User: The target is an RGS domain-containing protein from Echinodermata.

Target sequence: MSSKLVNAMEIKRSETFTKEGTPARDLKDKMRFLRRRHTDSSLRDTNKFNCEKISLLEVEDVRKWGESFENLLRDKNGLEAFRRFLQTEFSDENIEFWLACEDYKKLKSSKLSSRARKIYDDYVTIQAPREVNLDSRTRLETVDNLSAPDEHTFDQAQKRIEALMEKDSYPRFLRSEIYQKLLRESSKKGK

Starting minibinder sequence: MLSEKEFDELFEEVMGPLREFLDKLLEYAKKRETRAGRRQVAQKMRRYEWDVLRAVESSKLDPESKKKMIERVREVFEKFMRKMNKILEQ

Modelled complex:
Amino acid sequence: MSSKLVNAMEIKRSETFTKEGTPARDLKDKMRFLRRRHTDSSLRDTNKFNCEKISLLEVEDVRKWGESFENLLRDKNGLEAFRRFLQTEFSDENIEFWLACEDYKKLKSSKLSSRARKIYDDYVTIQAPREVNLDSRTRLETVDNLSAPDEHTFDQAQKRIEALMEKDSYPRFLRSEIYQKLLRESSKKGK
Amino acid sequence: MLSEKEFDELFEEVMGPLREFLDKLLEYAKKRETRAGRRQVAQKMRRYEWDVLRAVESSKLDPESKKKMIERVREVFEKFMRKMNKILEQ
Repeated sequence: MSSKLVNAMEIKRSETFTKEGTPARDLKDKMRFLRRRHTDSSLRDTNKFNCEKISLLEVEDVRKWGESFENLLRDKNGLEAFRRFLQTEFSDENIEFWLACEDYKKLKSSKLSSRARKIYDDYVTIQAPREVNLDSRTRLETVDNLSAPDEHTFDQAQKRIEALMEKDSYPRFLRSEIYQKLLRESSKKGK
Repeated sequence: MLSEKEFDELFEEVMGPLREFLDKLLEYAKKRETRAGRRQVAQKMRRYEWDVLRAVESSKLDPESKKKMIERVREVFEKFMRKMNKILEQ
């Protein structure tokens, strides 16, 4: 880089410190974007779900979500409500991993290897961008499975995360305003 | 290069919302039903630290300001991680 280019950069930086594009503004913008990725989208999505979905739900279906975690996971609307709840707790990577594993099992054999690597890189490897909490044995078993991926590559990891959600997140979901409002409002439909 | 005053103002402006989020993570960890759930929140705090440090490194700040910002950010996260570790021990 020529000294002429370096000098121009220094002059522009000094003259535009308080303007858009300055180094300080650049960092502030990056931090705002990062904060939004970690915090804000959940609350907006919850409000939209409550307004548009309530009129379509049957109270019997909403009650079944409270009877077992399996019922919640097998109902598309239950899954969506639970996913929104996990977003309010900053832990939606658990359900996203679970869903990615469900989709993985439906792939053609020729697609399994590439998809398994993506799921591993996104959710399983240490410091993955959406790392889920697996014990050392389950993570090592999953790594071993990657040498010859098949439809069962993630079965143990998926069961572990499902158990975590059932024991930890699911009781809080049932007590949450998200679930309680859906239960109350779906009960009013027959009036 | 940022002056000392400009740096301090930027640091506090960036760190205010960050500290608020870290406090929320501590509260969520306390509410978890299981040790595994609490560890997941701690892992999320560590992931956020990595993302923040990467954002500073990729910013348009001069190299000296980046180094100083990275050091100060690590000090803040170290404080919060100590609090988180106490929660994990319970």

All structures and outcomes here come from predictions of the interface, not from measurements of binding.

What does S59R+K60G do to the starting binder, our first template?

Expert: Predicted binding is reduced. In the template, binder loop residue S59 rests against target L27 and K30, while K60 touches target P23 and D26 and hydrogen-bonds to D26 through its backbone. The variant cannot be placed reliably, so its contacts are unknown. Arginine may crowd this spot, or glycine may loosen the loop, but the pair cannot be separated. The template stays.

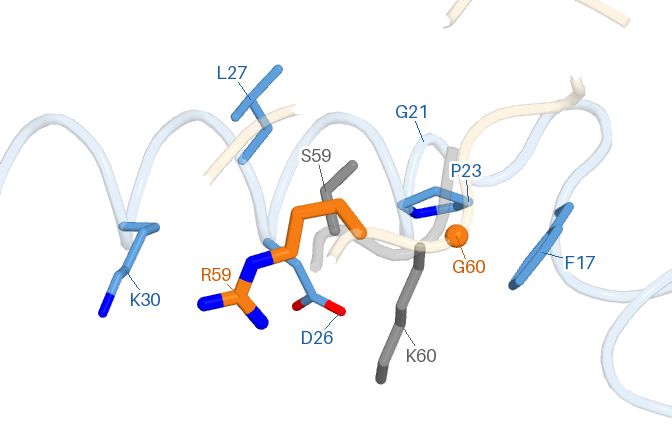
S59R+K60G near target P23, D26, L27 and K30, with old side chains in gray, new ones in orange and target residues in blue. Throughout, dashed lines are the polar contacts of just the one model drawn; the text counts only contacts that most of the models share.

User: What about W50I, in the binder's second helix?

Expert: Predicted binding is essentially unchanged. Isoleucine touches target Q127 just as tryptophan does, which suggests that this contact does not need a large aromatic ring. Elsewhere, binder L2 loses contact with target F17 at no evident cost. The template keeps W50.

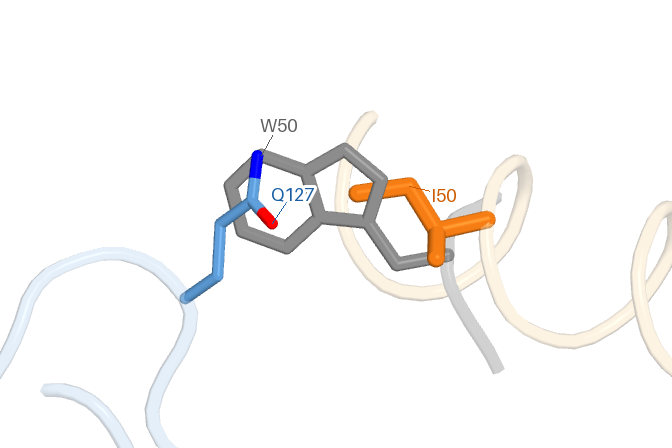
W50I beside target Q127.

User: And R47D, in the same helix?

Expert: This design is expected to be a weaker binder. Binder R47 lies against target P129, and with aspartate there the complex has no dependable predicted arrangement. A short acidic side chain probably cannot cover the proline as arginine's long stem does, and it may be repelled by nearby target E131. R47 is retained.

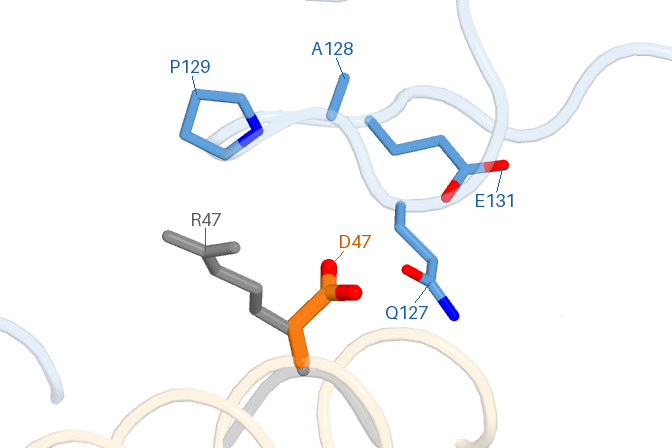
R47D laid onto the earlier design's pose, near target Q127, A128, P129 and E131.

User: How does L2V+P17D+F21Q+R39I fare?

Expert: Predicted binding stays about the same. Binder F21 touches target H38, T39 and F90, whereas Q21 lies against target R35 and T39 and hydrogen-bonds to T39. Binder D17 keeps little of proline's contact with target R35, V2 meets target P23 instead of F17, and I39 only grazes target N133, as arginine does. Gains and losses may cancel. None of these mutations is kept.

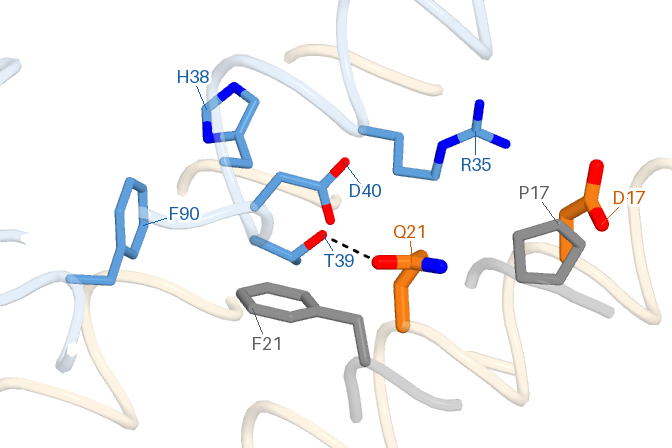
F21Q and P17D near target R35, H38, T39 and F90.

User: What happens with E6L+R32L+S59D+L61I?

Expert: Predicted binding is greatly reduced. In the template, binder E6 touches target F17, R32 forms a salt bridge with target E89, and S59 and L61 sit against the target helix bearing P23, L27 and K30. No trustworthy pose emerges for the variant. Aspartate at binder position 59 might clash with the charge of target D26, but no single mutation can be blamed. The template stands.

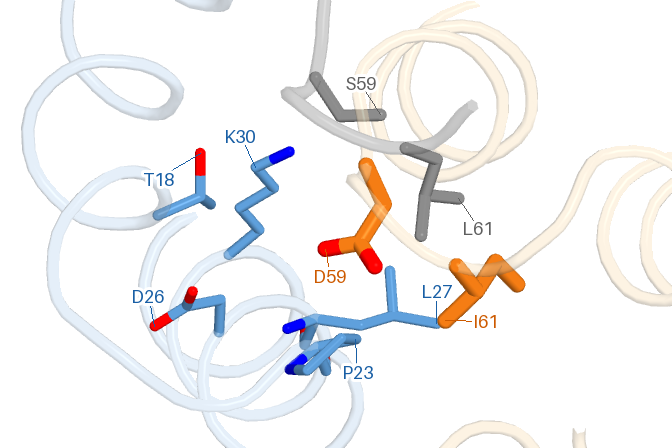
S59D and L61I near target P23, D26, L27 and K30.

User: What does S58V do alone?

Expert: It leaves predicted binding about where it was. Binder S58, in the second helix, hardly reaches target K30, and valine makes fuller contact. However, binder S59 loses its own contact with that lysine, so one neighbour may simply be standing in for another. S58 stays.

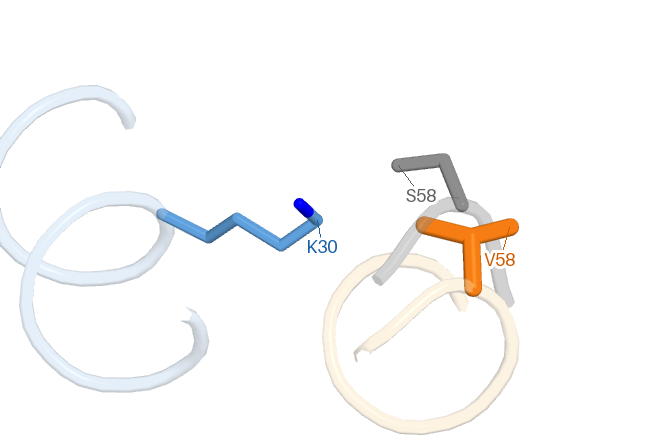
S58V beside target K30.

User: And Q43I?

Expert: Predicted binding is improved. Binder Q43, in the second helix, touches and hydrogen-bonds to target E131. Isoleucine gives up that bond but lies against both E131 and N133 of the target loop. Nearby, binder R39 gains contact with target N133 and R47 bonds to the backbone of target Q127, while binder T34 adds a hydrogen bond to target D168. A branched nonpolar side chain seems to seat this loop better than an exposed hydrogen bond does. This design becomes the template.

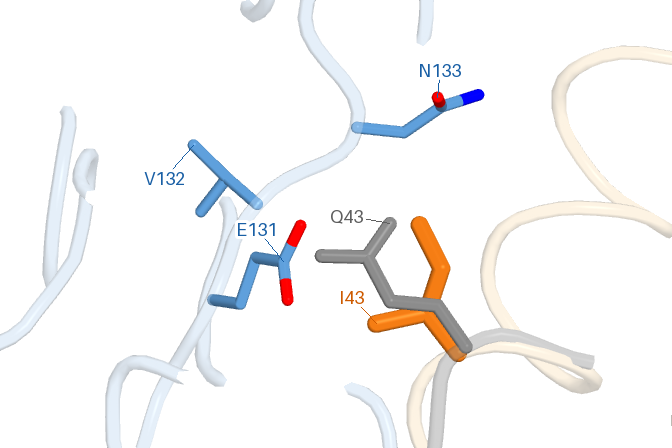
Q43I beside target E131, V132 and N133.

User: What about F21H+Y28I, both in the first helix?

Expert: The pair is expected to make a stronger binder. Binder H21 keeps phenylalanine's contacts with target T39 and F90 but leaves H38. Binder I28 still touches target F90, although tyrosine's contact with target E89 and hydrogen bond to the backbone of target T88 disappear. Smaller side chains may fit better around F90, but the contacts show only losses and do not explain the gain. Both mutations join the template.

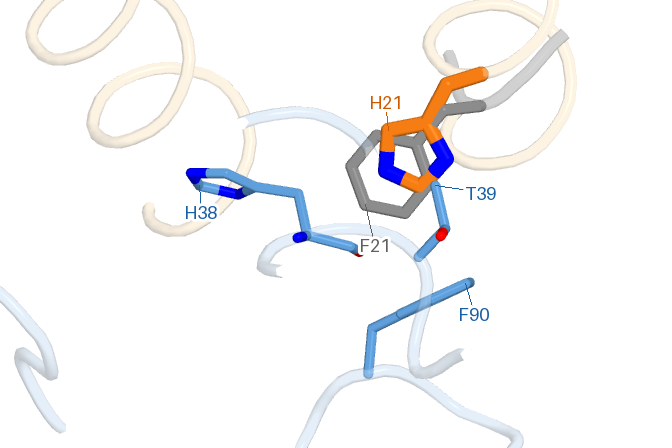
F21H near target H38, T39 and F90.

User: What comes of S58G+S59R?

Expert: Predicted binding is reduced. Binder G58 has no lasting contact with the target, and R59 touches target D26 and L27, where serine touches L27 and K30. Binder K60 loses its hold on target P23 and D26, including the backbone hydrogen bond. Arginine may displace the loop, which would also fit S59R+K60G, though both designs introduce a flexible glycine too. The template keeps its serines.

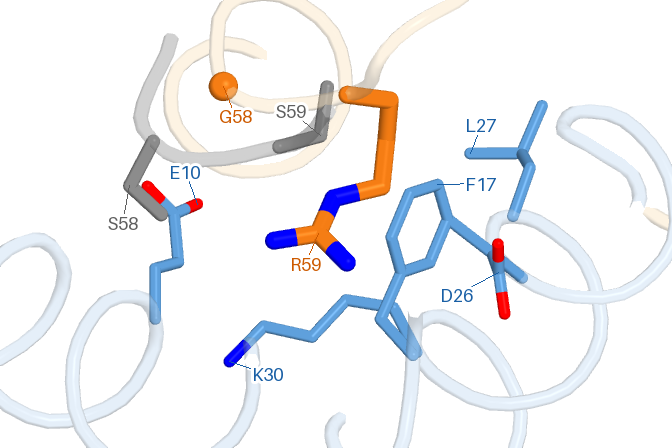
S59R and S58G near target D26, L27 and K30.

User: How about R32A+R35Q+Y48L+R82E?

Expert: This design is expected to be a stronger binder. Binder R32 forms a salt bridge with target E89 but also sits near the positive charge of target R172. Alanine removes both interactions and only brushes target D168 and R172. Binder L48 touches target H38 as tyrosine does, and binder positions 35 and 82 make no consistent contact before or after. Elsewhere, binder L18, I28 and E33 gain contacts with target M31, E89 and D168, respectively.

Relief of repulsion is plausible, but R32L also removes that charge and belongs to a design predicted to be much weaker. Neither design isolates the position. All four mutations are carried forward.

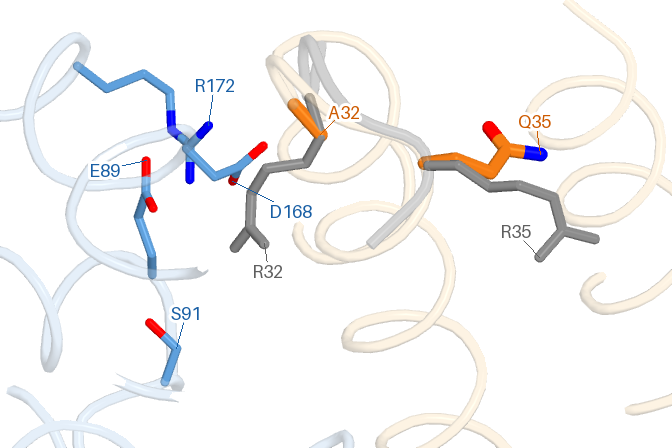
R32A and R35Q near target E89, S91, D168 and R172.

User: What does L2F+L10Q+L25A+T34S do?

Expert: Predicted binding drops sharply. In the template, binder L10 nestles against target A24, L27 and K28, L25 touches target F90, and T34 hydrogen-bonds to target D168, while L2 has no regular partner. The variant's placement is too uncertain to assign contacts. Making L10 polar and shortening L25 could weaken separate nonpolar patches at once, though their shares are unknown. The template is unchanged.

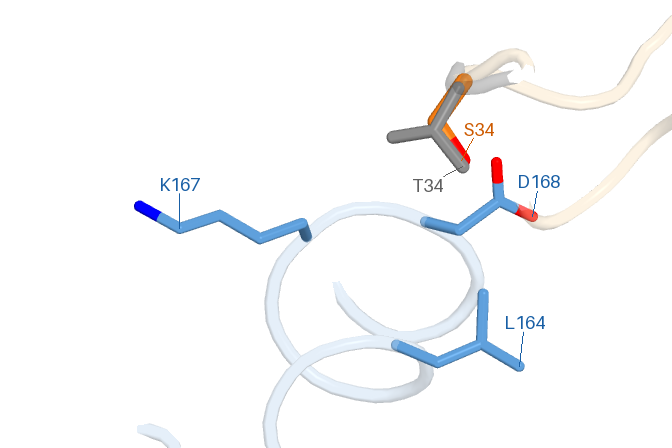
T34S laid onto the earlier design's pose, near target L164, K167 and D168.

User: And R39E?

Expert: Predicted binding is improved. At this position in the binder's second helix, arginine and glutamate alike only skim target N133. Binder R47 gains contact with target P129, while Q40 loses contact with target N133 and V56 with target L27. The benefit belongs to this mutation, but these small shifts do not explain it. E39 enters the template.

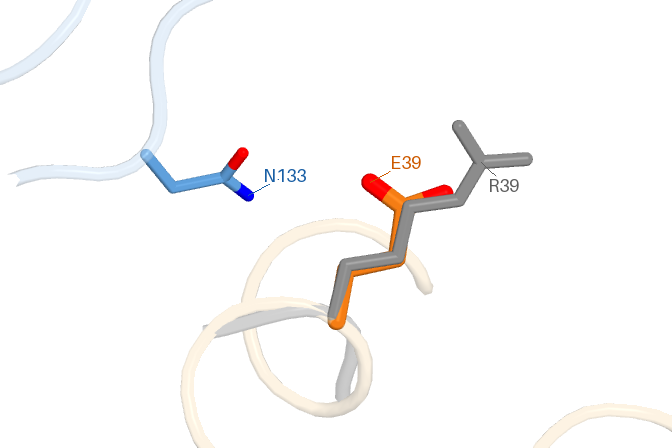
R39E beside target N133.

User: What about P63A, in the third helix?

Expert: There is no appreciable change in predicted binding. Neither proline nor alanine engages the target. Binder Q40 exchanges its hydrogen bond to target N94 for bonds to E93 and the backbones of E131 and N133, a reminder that extra hydrogen bonds need not strengthen a predicted interface. P63 stays.

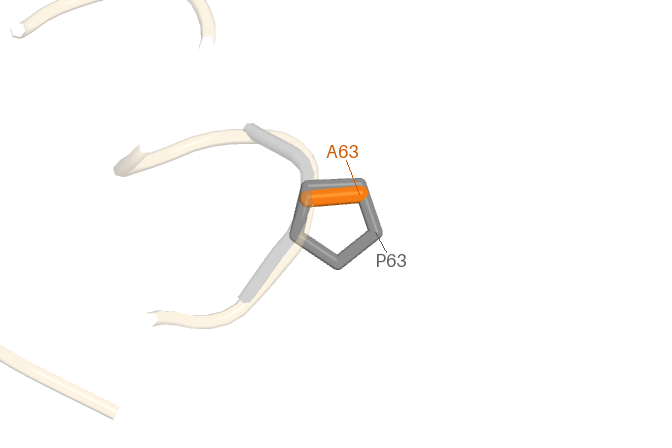
P63A, with no target residue close enough to be drawn.

User: And D62S+F80Y?

Expert: Predicted binding is effectively unchanged. Binder position 62, in a loop, and position 80, in the third helix, lack persistent target contacts with either side chain, which probably explains the indifference. Neither mutation is adopted.

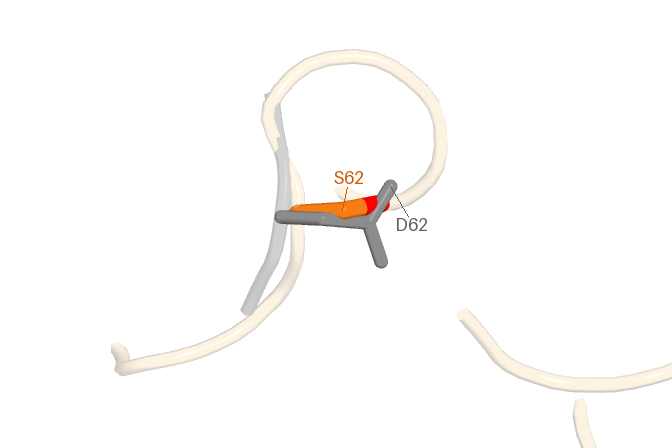
D62S, with no target residue close enough to be drawn.

User: What does S3T do?

Expert: The design is expected to bind about as well as the template. This residue near the binder's N-terminus stays clear of the target as serine or threonine, so the added methyl group has nothing there to meet. S3 remains.

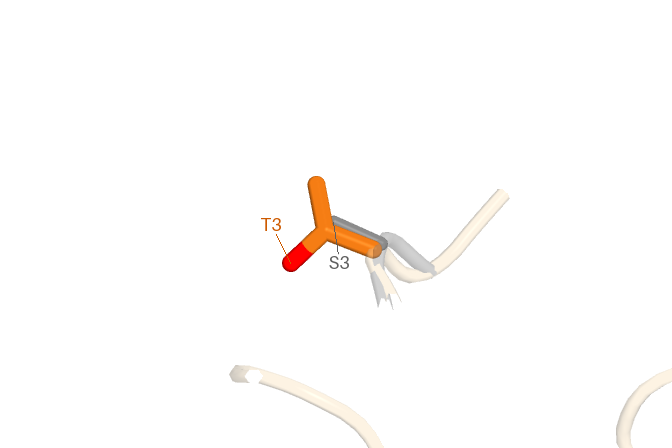
S3T, with no target residue close enough to be drawn.

User: How does L10K+Q40L+R47K+W50Y fare?

Expert: It is expected to be a much weaker binder. Binder K10 retains only target L27 from leucine's patch, and binder E13 loses contact with target K28. Binder L40 touches target N133 but cannot make glutamine's hydrogen bond to N94. Binder K47 keeps target P129, leaves A128 and reaches H38 and Q127, while Y50 meets target M9 instead of Q127. A lysine near target K28 may be unfavorable, and L10Q also appears in a large predicted loss, but neither is tested alone. The template is retained.

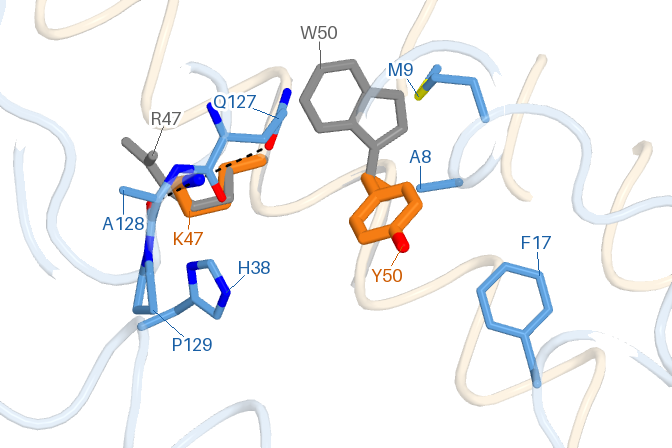
R47K and W50Y, with the old binder laid onto the new pose, near target M9, H38, Q127, A128 and P129.

User: Which design is best overall, and what does this target want from a binder?

Expert: The best is the template carrying F21H+Y28I+R32A+R35Q+R39E+Q43I+Y48L+R82E. Its modelled interface is confident, and it is expected to bind far better than the start.

Final sequence: MLSEKEFDELFEEVMGPLREHLDKLLEIAKKAETQAGREQVAIKMRRLEWDVLRAVESSKLDPESKKKMIERVREVFEKFMEKMNKILEQ

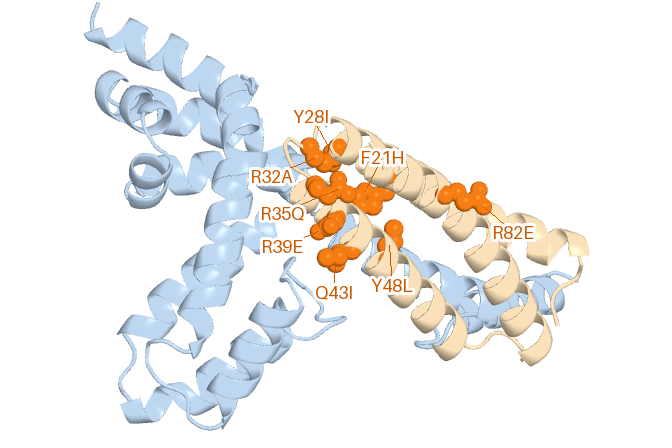
The final complex, with the target in pale blue, the binder in pale orange and side chains that differ from the start as orange spheres.

The predictions favor nonpolar cover along the target surface from A24 to L34, supplied by binder L10, V14, L18 and V52. Target F90 is surrounded by binder H21, K24, L25, I28 and K44, with histidine and isoleucine together preferred to the original larger rings. The target loop from Q127 to N133 suits branched, nonpolar I43 and a long side chain such as R47 on the binder, while position 50 accepts tryptophan or isoleucine. Glutamate is favored over arginine at binder position 39, for unclear reasons.

Polar contacts complete the modelled interface, though most are not tested individually. Binder E13, E33, K44 and D51 form salt bridges with target K28, R175, E93 and R37, respectively. Binder T34 and Q40 hydrogen-bond to target D168 and N94, and the backbone of binder K60 bonds to target D26.

The predictions argue against aspartate at binder position 47. Less certainly, because the evidence comes from combined mutations, they also disfavor polar or charged replacements for binder L10, and charged residues at 59 or glycines beside it, where the binder's loop meets target P23, D26 and L27.